The starting design is a helical minibinder of 94 residues, and its target is the Plus3 domain of the human RNA polymerase-associated protein RTF1 homolog. How it sits on that domain is uncertain, as the modelling finds no convincing placement for it. All structures here, and all verdicts on whether a mutation strengthens, weakens or preserves binding, are computed rather than measured.

Target sequence: VSLPEELNRVRLSRHKLERWCHMPFFAKTVTGCFVRIGIGNHNSKPVYRVAEITGVVETAKVYQLGGTRTNKGLQLRHGNDQRVFRLEFVSNQEFTESEFMKWKEAMFSAGMQLPTLDEINKKELSIKEALN

Starting binder sequence: SGVSDEEAKRQARIFLKLVERAYKLFFWGAELLIESAENVLRGELDLESVLKDIISFAKRMLANVDEDEVEEIEILEKILSYAQEVLERIRAAR

Folding the sequences together gives this model.
């Protein structure tokens, strides 16, 4: 991929994750997708990061997510860094160009390849099939 | 404000050491705290504003960690407690 809109095709919003988290095959469906994850504030402004979902894990405690409760967390990867996040930290908005460029830099620094458009197309199709 | 430039820089150096200890444990967001503390050292950000961001970060991360992540919880609680204490002192001095 070379443009943020290409990666946004497999970005999952918090709203989608909320609707899907109780469905069978949730983990298989979302693994390999991307999220815009909130990591904190800087200068009193929220900061977000591009991250790949590498897995779904159970959190120690059940927590409130919108109108539902869940114990699911996402194992997320950004370059060499991985961490589990609760679904509530996922943004509903698309990646910005700046966030996308920082992610590419992190991947290059880690010696990792970016997903190809073919891989993006295949993941999009697998999501559509899983939901039908 | 209630804080001299010298005191702000002193506090920023203390927070840098705290966050550097945490860096290996949770890189996500630790870099933001490092950048914030460095901006206080440069005079580019106000210490009170940075303390509020640190408190918000620590609270969000404590909600995000599992109970078996003992080292992460310990350092997050130290960061939170220290930032709250410094903020309280600043406000009491006004």

Each design is made by mutating the best binder so far, called the baseline, and is compared with it.

The first design combines E to Y at position 31, A to Q at 63, N to Y at 64 and D to T at 66. The predicted effect on binding is detrimental. Spread over helix 2, helix 3 and the following loop, the mutations remove two negative charges and add two aromatic rings. Neither version has a reliable placement, so contacts cannot explain the decline, and the starting design remains the baseline.

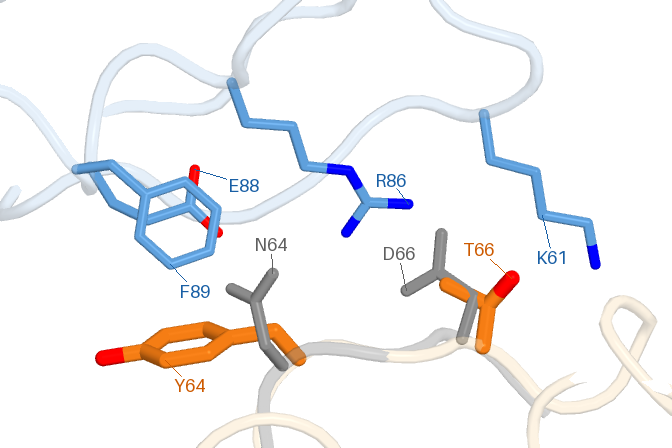
N to Y at 64 and D to T at 66 (old side chains gray, new ones orange) with target K61, R86, E88 and F89 (blue), the old binder overlaid on the new pose. In every panel, a dashed line is a polar contact in that particular model; the description keeps to bonds found in a majority of the models.

The mutant with W to Q at position 28 is expected to bind the target less avidly than the baseline. A large aromatic side chain in the loop before helix 2 gives way to a smaller, polar amide. The result suggests that the ring is useful, although the binder's position is too uncertain to say what it touches. W28 stays.

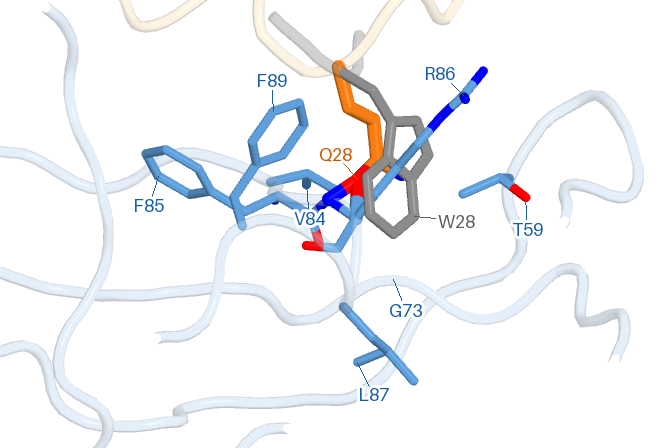
W to Q at 28 with target residues including V84, F85, R86 and F89, the old binder overlaid on the new pose.

With E to S at position 35, modelled binding holds steady. This helix 2 site loses both length and charge to little effect, so the carboxylate appears dispensable in a binder that still lacks a defined seat. The mutation is not kept.

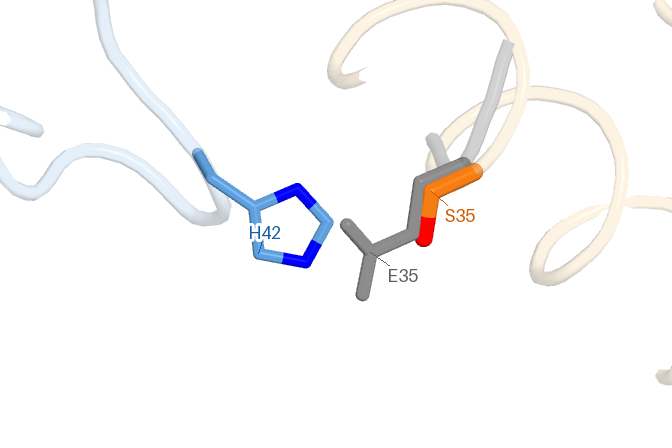
E to S at 35, shown with target H42.

Introduce S to A at position 36 and the result is no appreciable shift in predicted binding. Alanine removes a hydroxyl and generally suits a helix, but this change in helix 2 leaves the placement unresolved. The baseline is unchanged.

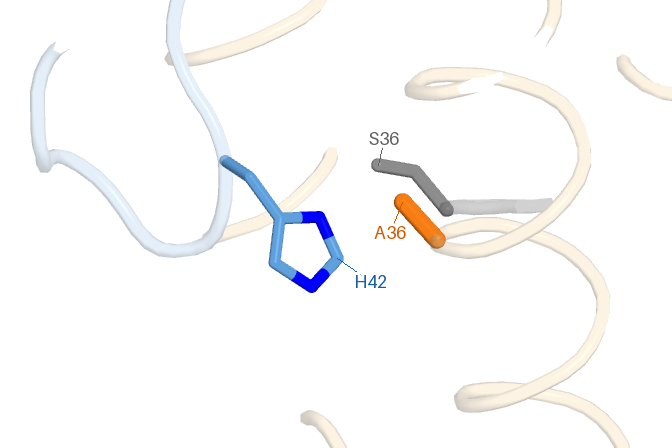
S to A at 36, shown with target H42.

The combination of F to N at position 27, W to E at 28, F to W at 57 and R to W at 60 seems to hurt computed binding. The loop loses two aromatic rings while helix 3 gains two tryptophans, and there are no trustworthy contacts to compare. The decline agrees with the earlier cost of replacing W28, but any of the four mutations could contribute. All are dropped.

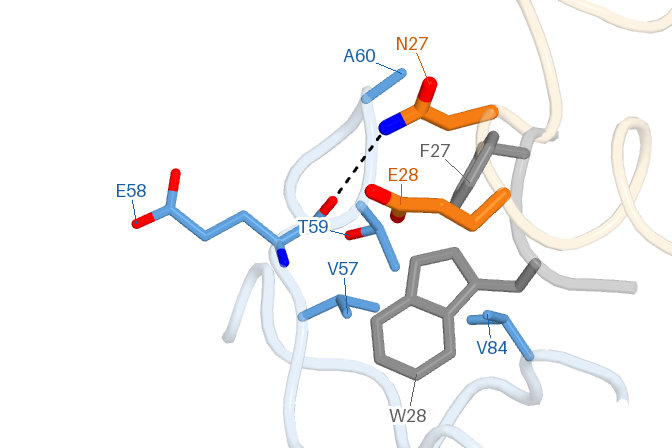
W to E at 28 and F to N at 27 with target V57, E58, T59, A60 and V84, the old binder overlaid on the new pose.

Applying L to V at position 32, R to L at 60, N to Y at 64 and V to W at 65 yields a predicted looser binder. One side chain in helix 2 shortens, while helix 3 and the next loop gain hydrophobic surface. That added surface is not enough to settle the binder on the target, and the cause of the loss remains unclear. The starting design stays as the baseline.

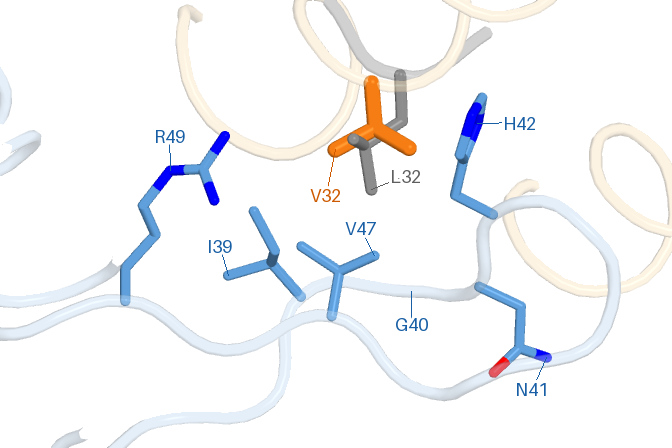
L to V at 32, shown with target I39, G40, N41, H42, V47 and R49.

The predicted effect of R to I at position 60 is strongly favorable. The binder now takes a well-defined position, with I60 on helix 3 resting against target F89. A compact hydrophobic side chain plausibly fits this ring better than a long, charged one. Leucine and tryptophan at 60 appeared in poorer designs, but each came with three other mutations, so whether the site needs isoleucine specifically is unresolved.

The rest of the interface can now be read. Binder W28 lies among target residues including I37, I39 and R77, binder L32 meets target H42 and V47, and binder D53 hydrogen bonds to a target loop. This design becomes the baseline.

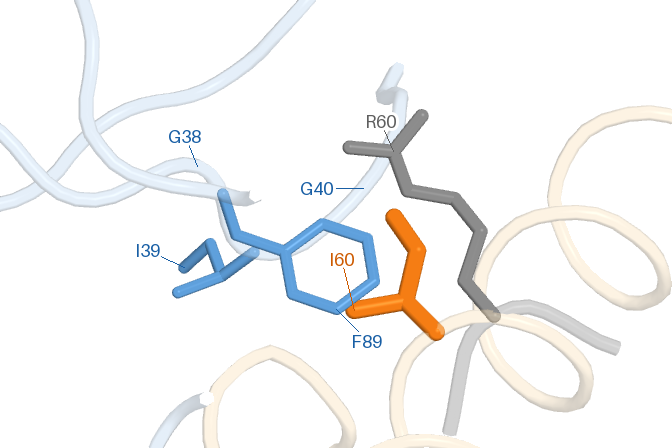
R to I at 60, shown with target G38, I39, G40 and F89.

The mutant with L to Q at position 32 is expected to bind far less avidly than the baseline. Like leucine, the glutamine on helix 2 lies against target H42 and V47, and it adds a backbone hydrogen bond to H42. Other binder residues gain contacts with target H42, N43 and S44, but binder L25 and F27 lose their hold on target R83, and W28 parts from target R77. A likely reading is that a polar amide suits the patch at V47 poorly and the binder shifts at the expense of its loop. L32 is retained.

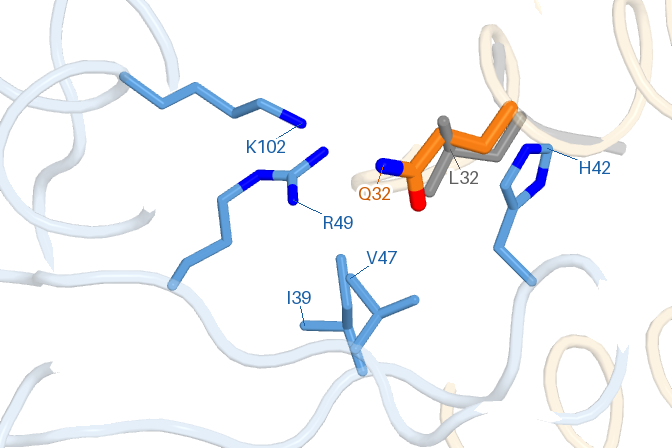
L to Q at 32, shown with target I39, H42, V47, R49 and K102.

With F to P at position 27, modelled binding drops. The phenylalanine in this loop leans on target R83, whereas proline only grazes target D81. Binder F26 takes up contact with R83, and new hydrogen bonds form from W28 to target D81 and from the L32 backbone to target H42. However, the L25 backbone loses its bond to R83, and W28 leaves target I37 and I39. These losses may outweigh the gains, and the baseline stands.

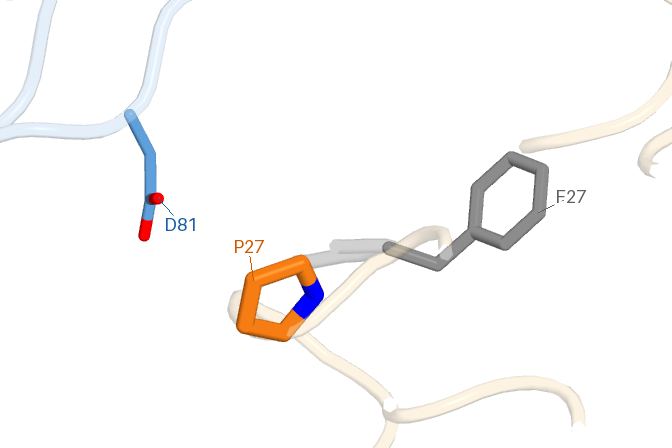
F to P at 27 with target D81, the old binder overlaid on the new pose.

Introduce D to S at position 53 and the result is a decline in predicted binding. From helix 3, the aspartate lies against target N41 and H42 and hydrogen bonds to the backbone of target N43 and S44. Serine instead bonds to H42. A carboxylate can accept hydrogen bonds from neighboring backbone groups at once, a job that a short hydroxyl probably does less well. Contacts also rearrange around the binder loop holding W28, so the cost may not be purely local. D53 stays.

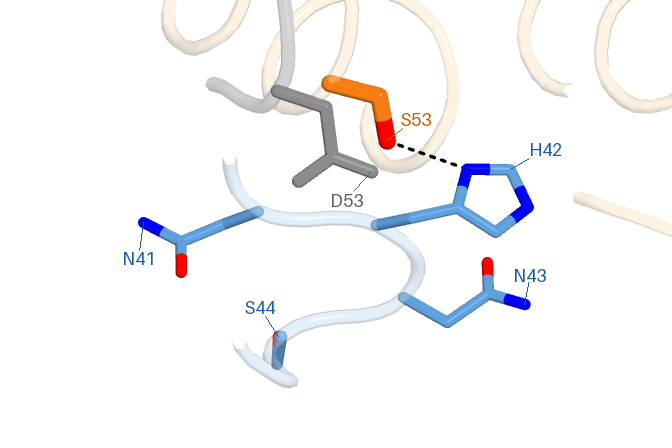
D to S at 53, shown with target N41, H42, N43 and S44.

The combination of F to P at position 27, S to N at 56, F to W at 57 and D to L at 66 seems to help computed binding slightly. At loop position 66, where aspartate had no lasting contact, leucine finds a hydrophobic partner in target V84. P27 gives up the phenylalanine's contact with target R83, but sits against target D81 and makes a backbone hydrogen bond to target R49. On helix 3, N56 only brushes target G40 and N41, losing the serine's hydrogen bond to N41, and position 57 remains at the fringe of target I39.

As with P27 alone, binder L25 loses its bond to target R83, and W28 loses target I37 and I39. Since that proline was unfavorable by itself, its companions presumably offset or alter its effect. L66 is a plausible contributor, but no design isolates it. All four mutations enter the baseline.

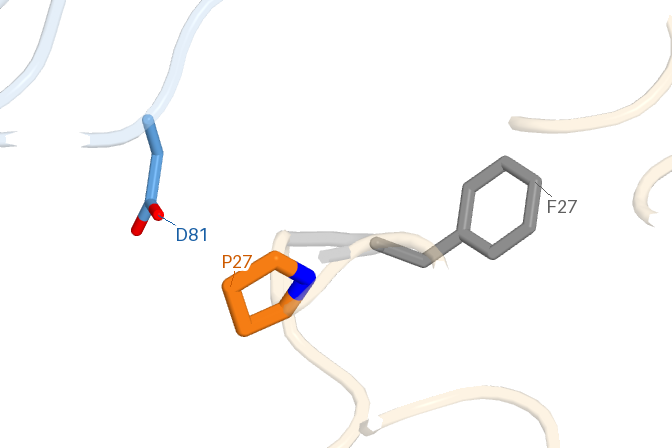
F to P at 27 with target D81, the old binder superimposed on the new pose.

Applying W to F at position 28, E to D at 35, A to S at 63 and I to Q at 75 yields a predicted looser binder. F28 keeps most of the tryptophan's neighbors, losing target R49 and gaining target I39. D35 adds a hydrogen bond to target H42, S63 preserves the alanine's contacts with target R86 and F89, and position 75 on helix 4 has no persistent target contact in either form. Alongside some gains elsewhere, binder D53 loses its bond to target S44, and M61 leaves target I39. The smaller ring or a less stable helix 4 could be responsible, but the contacts do not single out a cause. None of these mutations is kept.

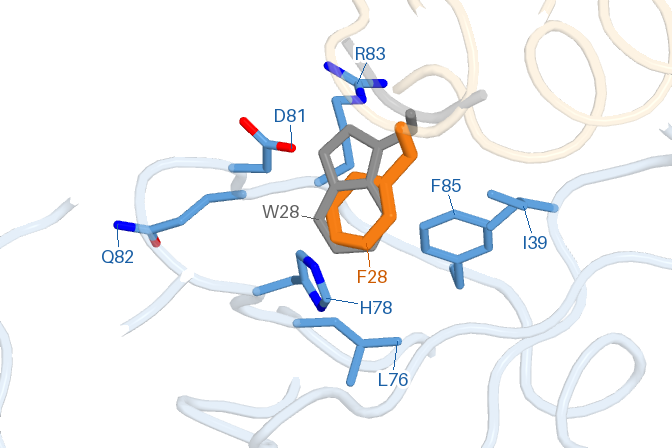
W to F at 28, shown with target I39, L76, H78, D81, Q82, R83 and F85.

The predicted effect of F to I at position 26 is favorable. Both side chains at this loop position rest against target R83. The difference appears at binder M61 on helix 3, which now also touches R83 and forms a backbone hydrogen bond with it. The smaller isoleucine may leave room for helix 3 to settle against that target strand. This design becomes the baseline.

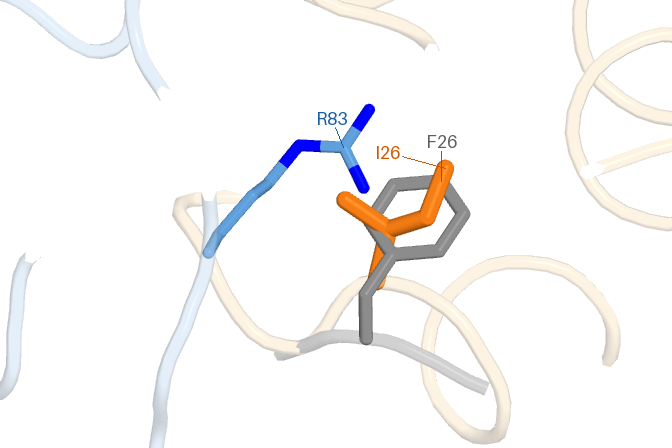
F to I at 26, shown with target R83.

The mutant with W to E at position 28, L to R at 32, E to T at 35 and N to L at 64 is expected to bind far less avidly than the baseline. It no longer has a credible placement. Charged residues replace W28, which filled a broad site including target I39, L76 and F85, and L32, which covered target H42 and V47. Leucine at 64 cannot reproduce the asparagine's hydrogen bond to the backbone of target R86. E35 only skimmed target H42, so the other three mutations are likelier causes, though their shares cannot be separated. The baseline is retained.

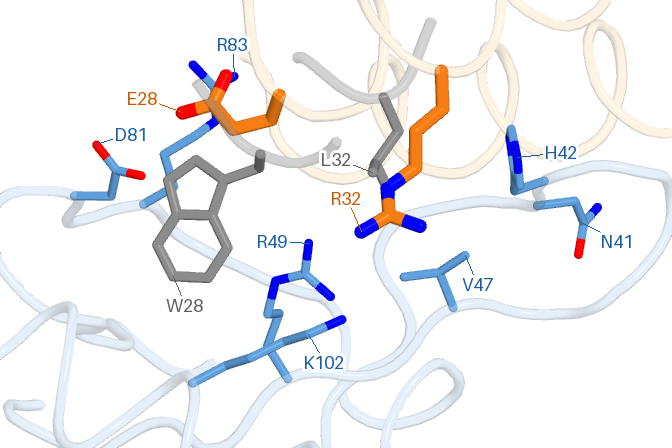
W to E at 28 and L to R at 32, shown with target residues including H42, V47, R49, D81 and R83.

The best design overall is therefore the one that introduced I26. It carries F to I at 26, F to P at 27, S to N at 56, F to W at 57, R to I at 60 and D to L at 66. It is predicted to bind far better than the starting design, and its interface is modelled with confidence.

Final binder sequence: SGVSDEEAKRQARIFLKLVERAYKLIPWGAELLIESAENVLRGELDLESVLKDIINWAKIMLANVLEDEVEEIEILEKILSYAQEVLERIRAAR

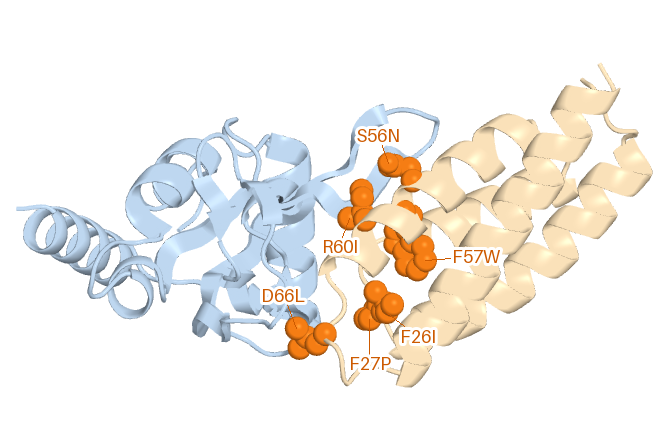
The whole final complex, with the target pale blue, the binder pale orange and the side chains that differ from the start as orange spheres.

For this target, the predictions favor hydrophobic anchors supported by well-placed polar groups. The clearest evidence is for isoleucine at binder position 60 against target F89, leucine at 32 against target H42 and V47, and tryptophan at 28 in the site lined by target I39, R49, L76, H78, D81, Q82, R83 and F85. They also favor aspartate at 53 for the backbone of target N43 and S44, and isoleucine over phenylalanine at 26 beside target R83.

Other modelled contacts were not tested singly. Binder M61, A63, N64 and L66 together cover the target stretch from R83 to F89, with N64 bonding to the backbone of target R86. Binder E31 and E69 form salt bridges with target R49 and R83, respectively.

The predictions argue against arginine at 60, polar or charged replacements at 28 and 32, serine at 53, and proline at 27 on its own. They favor preserving the hydrophobic anchors over trading one away for an extra hydrogen bond.